# Minibinder variants against a bacterial cupin barrel

A tryptophan, grouped with a valine and a phenylalanine near a glutamate, marks the binding site on this bacterial Cupin 2 conserved barrel domain-containing protein.

Target sequence: MKTATLNDMVKGWFVGNFTPTLLATNDVEVAVKEYLKGDSEGRHYHKIATEITVVVSGRVKMNGLEYSKGDIIVIEPGESTDFEALENTVCTVVKFPGANNDKYLGELNK

The first lead is an 80-residue, three-helix minibinder: SMRNALNYLERYVDREMKSLERFAERIGSFSEAAQKEIDRRQQQMMQQVRAMAQEMAAGFSPEERQRFMGMIDKILNAGH

A model of the two together, with the target as the first chain:
Amino acid sequence: MKTATLNDMVKGWFVGNFTPTLLATNDVEVAVKEYLKGDSEGRHYHKIATEITVVVSGRVKMNGLEYSKGDIIVIEPGESTDFEALENTVCTVVKFPGANNDKYLGELNK
Amino acid sequence: SMRNALNYLERYVDREMKSLERFAERIGSFSEAAQKEIDRRQQQMMQQVRAMAQEMAAGFSPEERQRFMGMIDKILNAGH
Repeated sequence: MKTATLNDMVKGWFVGNFTPTLLATNDVEVAVKEYLKGDSEGRHYHKIATEITVVVSGRVKMNGLEYSKGDIIVIEPGESTDFEALENTVCTVVKFPGANNDKYLGELNK
Repeated sequence: SMRNALNYLERYVDREMKSLERFAERIGSFSEAAQKEIDRRQQQMMQQVRAMAQEMAAGFSPEERQRFMGMIDKILNAGH
């Protein structure tokens, strides 16, 4: 049995090919992320990974729409998203597959 | 200490990423030249942070330095 705490992880990421990790793998990346009201992330996209976000508690705005507890948002490769925590929020985030250096700012040029 | 260094660099990266996001919004998103400039500035910031991290880690043990540099790499790749 292995144990750790989220506070020891970088940005809540605890499974994937990075350090620290509880399970090194390229198949997937998994995080639990805690946001304070007002925390935000500007327009960005991934070229490889699909990103799945589950709102565990709180309320967020993503791509102009609001989501709350129990909502699941899937962002495909090449799809830009932004993020704002409208209240204190906890999310689970899964990326398939795992990919380092896969975050790009702005919009994908077509 | 390693925790203090991580906190400093994490806050530094957060500020720099916000600045890059604002630059990307101002420059406009539909030009290949604009996207290349955004990418260049992001890579330049990442290289600077790595250099800062190596200097801050000069007194760390080999194990501490490896762990520290790995955490910095994740901060740079995760964004948030």

All structures and binding effects here are predicted by computation, and none is measured. Mutations are always in the binder, and each variant is built on and compared with the current lead, which changes only where stated.

## 1. H80Q

The binder's last residue, H80, rests against target E41 and hydrogen-bonds through its backbone to target K33. Predicted affinity holds steady with glutamine. Q80 lies against target N101 instead, suggesting that the tail has more than one acceptable position.

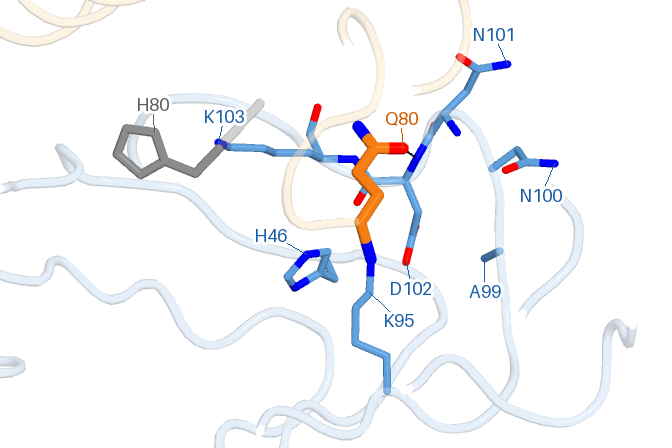
H80Q near target N101 and K103, with the old binder overlaid on the new pose, the old side chain gray, the new one orange and target residues blue. These views use one predicted model apiece and draw its polar contacts as dashes; a bond that most other predictions lack is treated as absent in the text.

## 2. D39E/M46K

On helix 2, D39 grazes target Y104 and M46 grazes target N101. The pair is computed to be neutral. E39 settles against Y104 and K46 hydrogen-bonds to N101, but these contacts may only repay the cost of displacing water.

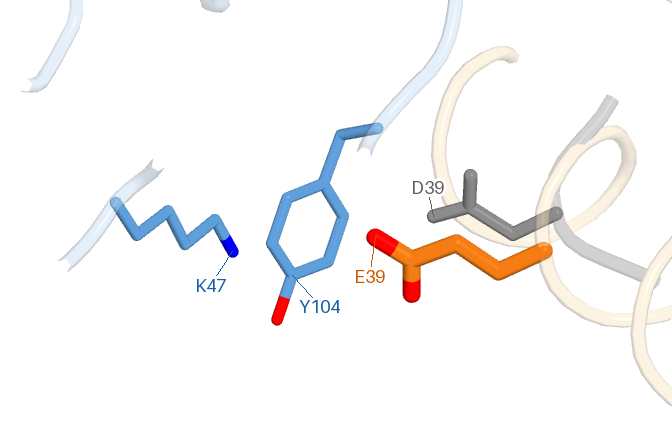
D39E with target K47 and Y104.

## 3. K18N/E21D

On helix 1, K18 hydrogen-bonds to target S40, while E21 bonds to the backbone of target G42 and touches target L105. Predicted affinity falls. N18 has no lasting contact, and D21 touches G42 without the hydrogen bond. The shorter side chains probably lack the reach, though their effects cannot be separated.

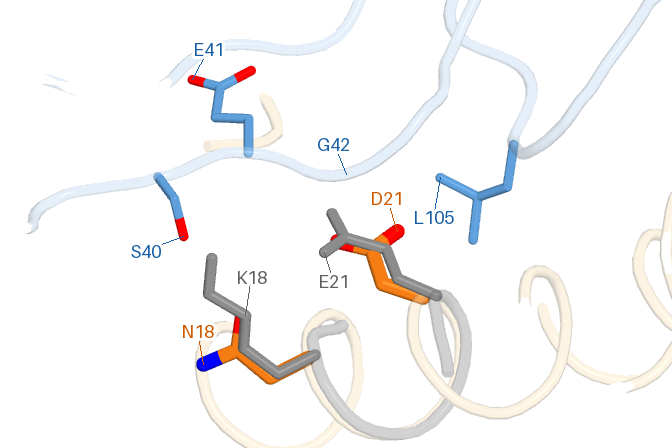
K18N/E21D with target S40, G42 and L105.

## 4. S29N/K74F

Binder S29 has no stable partner, whereas K74 lies across target V10, W13 and F18 and forms a salt bridge with target E29. This variant is less likely to bind, by the model. No reliable pose emerges, so loss of the lysine's charge is only a plausible explanation.

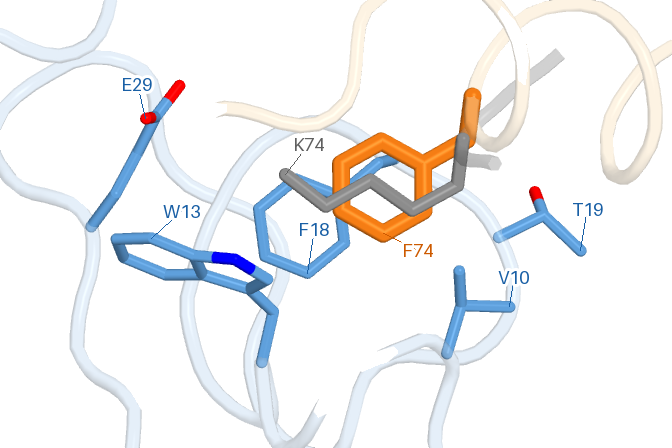
K74F with target V10, W13, F18 and E29.

## 5. M17V

M17 on helix 1 leans on target L105. Valine leaves predicted affinity about the same. It only brushes L105, and new hydrogen bonds elsewhere, including one from binder Q42 to the backbone of target K103, may compensate.

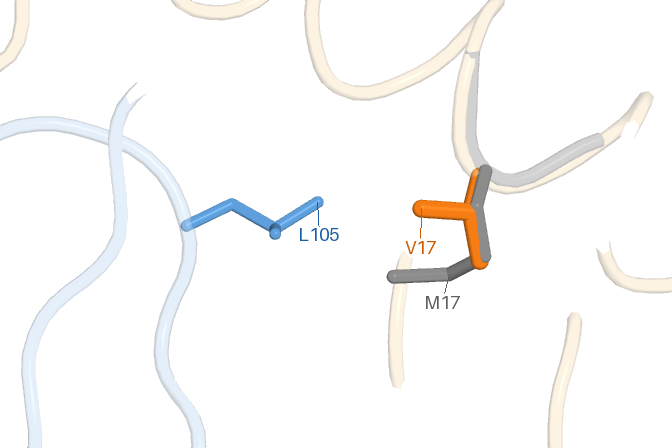
M17V with target L105.

## 6. M71H/K74W

M71 covers target V10 and P20, one helical turn from K74 and its salt bridge to target E29. The combination is computed to be unfavorable. H71 retains only P20, while W74 keeps target V10, W13 and F18 but loses the bridge. Aromatic bulk seems a poor substitute for lysine's charged tip, although H71 may share the blame.

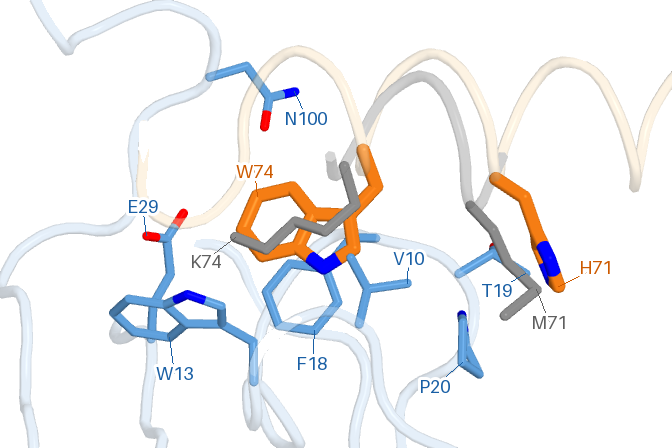
M71H/K74W with target V10, W13, F18, P20 and E29.

## 7. M71R/H80R

M71 sits on target V10 and P20, and H80 meets target K33 and E41. By the model, binding is about as likely as before. R71 keeps both contacts, presumably through its long aliphatic stem, and bonds to the backbone of target D8. R80 adds salt bridges to target E41 and E51, perhaps offset by packing lost at binder E10 and L20.

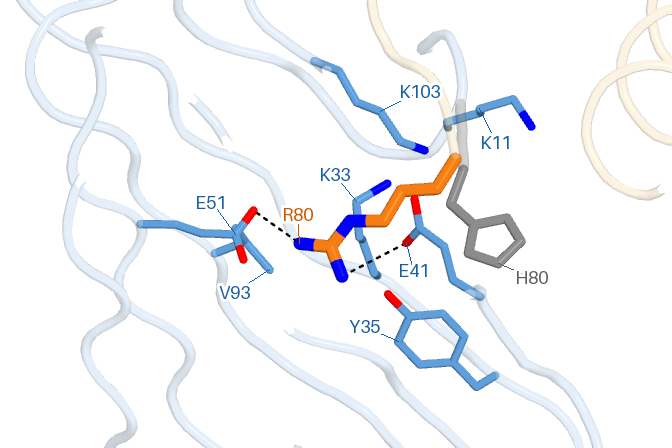
H80R with target K33, E41 and E51.

## 8. I75L/H80T

I75 touches target V10, and H80 contacts target K33 and E41. Predicted affinity rises, and this variant becomes the current lead. L75 reaches target K11 as well as V10, while T80 trades the K33 bond for hydrogen bonds to target E41 and H44. Binder S29 also bonds to the backbone of target E107. Either broader packing or a better-fitting tail could be responsible.

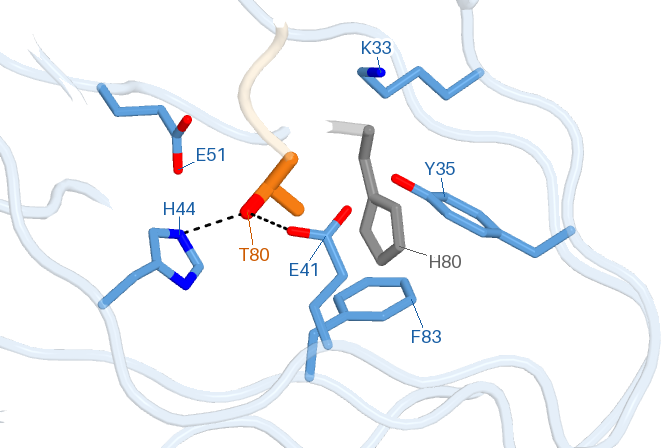
H80T with target K33, E41 and H44, the old binder overlaid on the new pose.

## 9. S31H/K74I

Loop residue S31 skims target N109, and K74 spans the target's W13 patch to reach E29. Predicted affinity falls sharply, and the binder cannot be placed with confidence. Isoleucine cannot form a salt bridge, a deficit shared with phenylalanine and tryptophan that points to K74, although none of these replacements is tested alone.

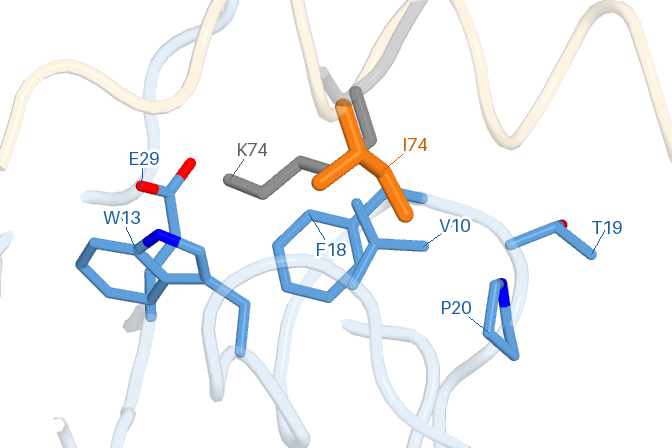
K74I with target V10, W13, F18 and E29.

## 10. D14E/E21R/L75F

D14 forms a salt bridge with target K11, E21 bonds to the backbone of target G42, and L75 contacts target V10 and K11. The variant is far less likely to bind, by the model. Its pose is too uncertain to read. Arginine cannot accept a hydrogen bond as glutamate does, but the larger side chains at 14 and 75 could also interfere.

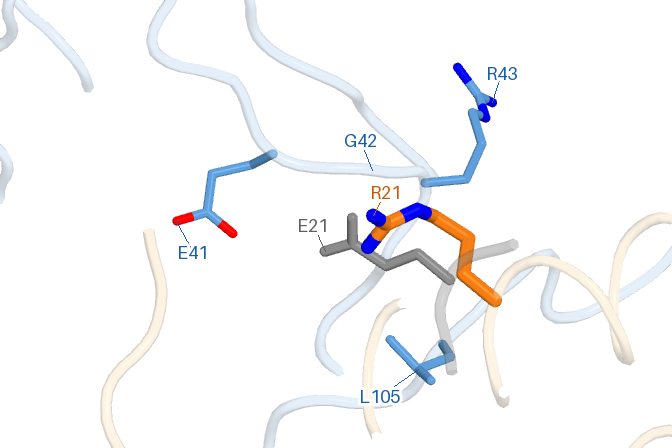
E21R with target E41, G42, R43 and L105.

## 11. L20F

L20 lies beside target L105, which it contacts in the starting design. Phenylalanine is computed to be unfavorable. The pose shifts, F20 hardly meets L105, and binder Q35 loses its hydrogen bond to that residue's backbone. The ring is probably too bulky for this position.

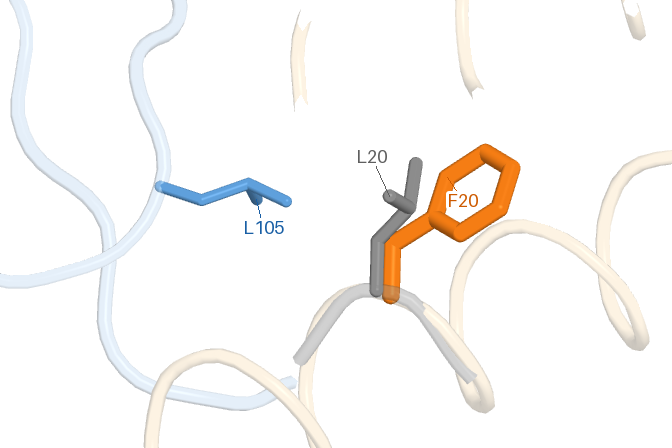
L20F with target L105.

## 12. F30S

In the binder's loop, F30 rests against target E107. Predicted affinity is essentially unchanged. S30 makes a backbone hydrogen bond to target N109 instead, so the aromatic ring appears dispensable.

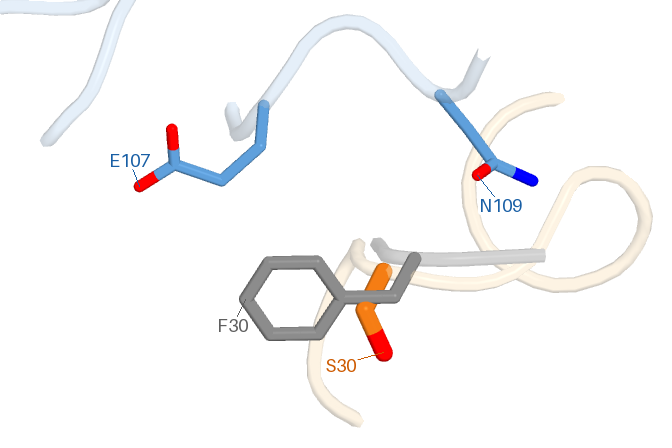
F30S with target E107 and N109.

## 13. L6Y

L6, early in helix 1, makes no persistent contact with the target. With tyrosine the design is more likely to bind, by the model, and becomes the current lead. Y6 reaches target V10, although binder M71 loses contact with target P20. The longer aromatic side chain probably helps by covering hydrophobic surface beyond leucine's reach.

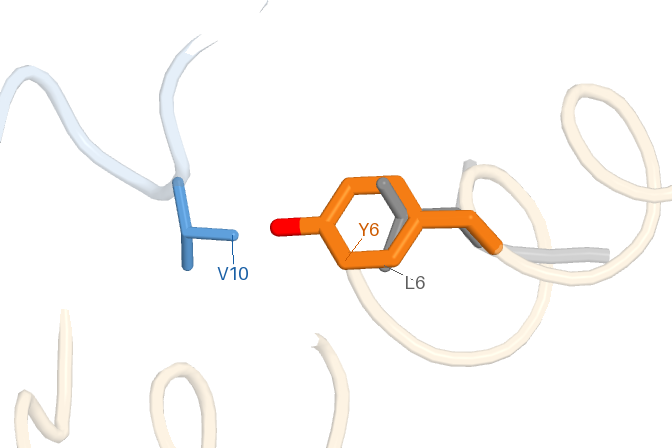
L6Y with target V10.

## 14. S29K/G70T

S29 hydrogen-bonds to the backbone of target E107, and G70 just brushes target T19. The pair is computed to be strongly unfavorable. K29 loses the hydrogen bond, while T70 presses against T19. The cost could come from the missing loop anchor, from crowding where glycine leaves room, or from both.

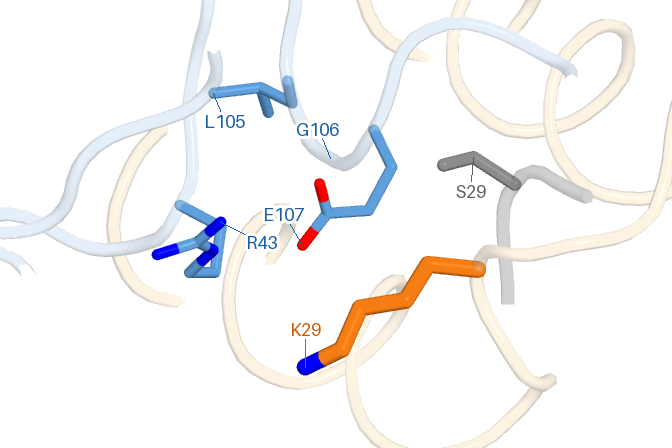
S29K with target L105, G106 and E107.

## 15. A24V/F30G/R67F

A24 and R67 make only glancing contact with target L105 and T19, respectively, while F30 lies on target E107. Predicted affinity rises, and all three mutations enter the current lead. V24 fits against L105, F67 covers target T19 and P20, and G30 merely grazes target N109. Added hydrophobic packing is the likely reason, though no single mutation can be credited.

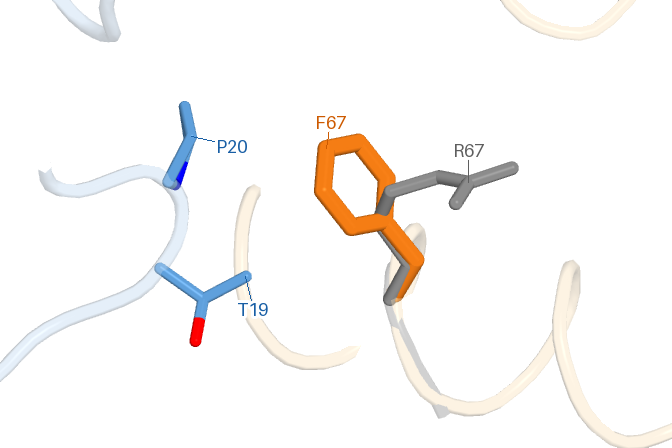
R67F with target T19 and P20.

## 16. T80N

In the current lead, T80 touches target E41 and bonds through its backbone to target K33. Asparagine is computed to be neutral. It keeps the backbone bond and exchanges the E41 contact for a hydrogen bond to target E51, again suggesting a terminus that tolerates varied polar residues.

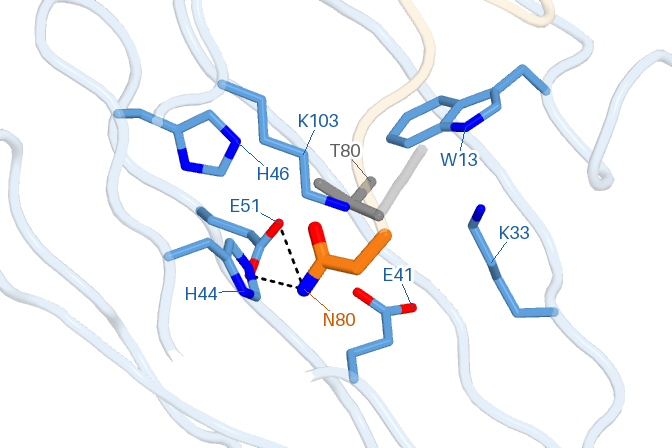
T80N with target K33, E41 and E51.

## 17. M71E

M71 contacts both target V10 and P20 in the current lead. With glutamate, predicted affinity falls steeply. E71 scarcely reaches target V10, T19 and P20, and binder T80 loses its bond to target K33. Since arginine is tolerated in variant 7, the likely problem is a carboxylate on a shorter stem, which brings charge close to nonpolar surface without covering it.

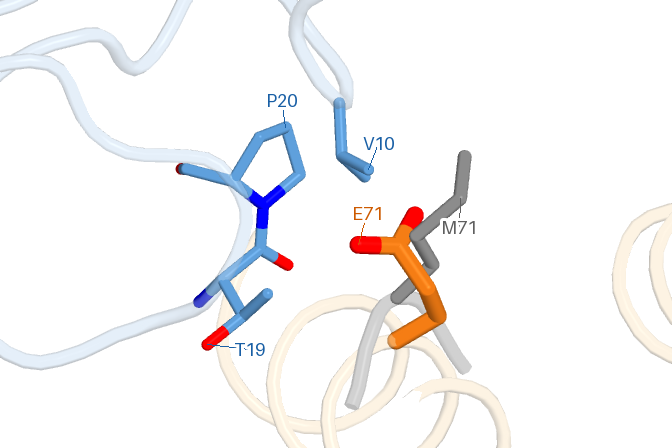
M71E with target V10, T19 and P20.

## 18. M17L/S29R/L75V

M17 touches target L105, S29 engages target G106 and the E107 backbone, and L75 lies against target K11. By the model, this variant is less likely to bind. L17 and R29 make no stable contacts, V75 meets target V10 instead, and binder L20 replaces V24 against L105. Because weaker packing at 17 is tolerated in variant 5, the changes at 29 and 75 are the likelier causes.

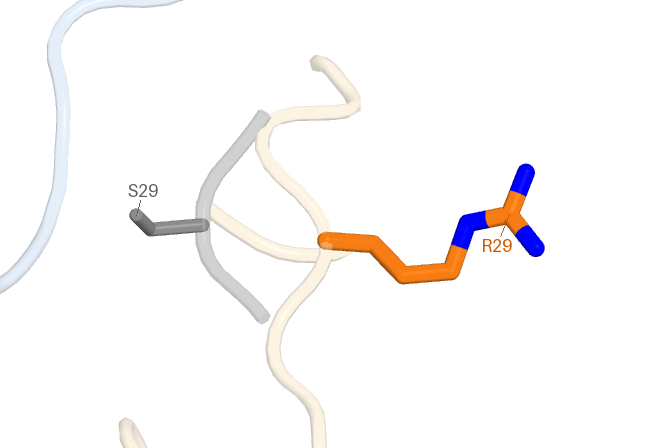
S29R, with the old binder overlaid on the new pose and no target residue near enough to draw.

## 19. D14K/E21S/G79E

D14 pairs with target K11, E21 bonds to the backbone of target G42, and the G79 backbone bonds to target K103. Together the mutations are computed to be unfavorable. K14 loses its partner, S21 only skims target L105, and binder K18 lets go of target S40. E79 forms its own salt bridge with K11, apparently too little to offset a loosened helix 1.

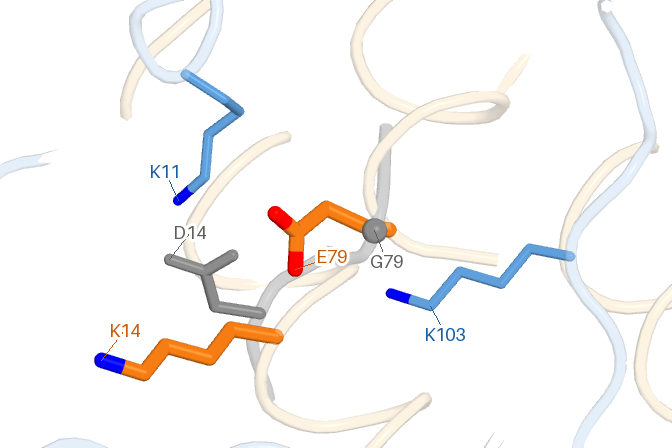
D14K/G79E with target K11 and K103.

## The final design and what the target wants

The best design is variant 15, which carries L6Y/A24V/F30G/R67F/I75L/H80T. Its predicted affinity is far above that of the start, and its interface is modelled with confidence.

Final sequence: SMRNAYNYLERYVDREMKSLERFVERIGSGSEAAQKEIDRRQQQMMQQVRAMAQEMAAGFSPEERQFFMGMIDKLLNAGT

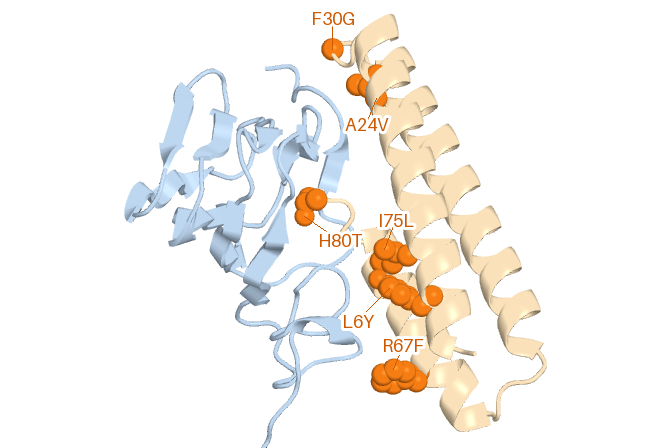
The whole final complex, with the target pale blue, the binder pale orange and side chains that differ from the start as orange spheres.

The predictions favor hydrophobic cover over the target's V10, W13, F18 and P20 patch. On the binder, that means tyrosine at 6, a long aliphatic stem such as methionine's at 71, and lysine at 74, whose tip also pairs with target E29. F67 and L75 extend this face, though their support comes from combined mutations.

Along helix 1, the model prefers D14 opposite target K11, with K18 and E21 long enough to hydrogen-bond to target S40 and G42. Moderately sized nonpolar residues at 17, 20 and 24 suit the area around target L105, and a small serine at 29 suits the target's E107 backbone. Binder position 30 is permissive, and 80 accepts several polar side chains.

The clearest things to avoid in these predictions are glutamate at 71 and phenylalanine at 20. Combined mutations also argue against hydrophobic replacements at 74, long basic residues at 29, and shortening or reversing the charged contacts of helix 1.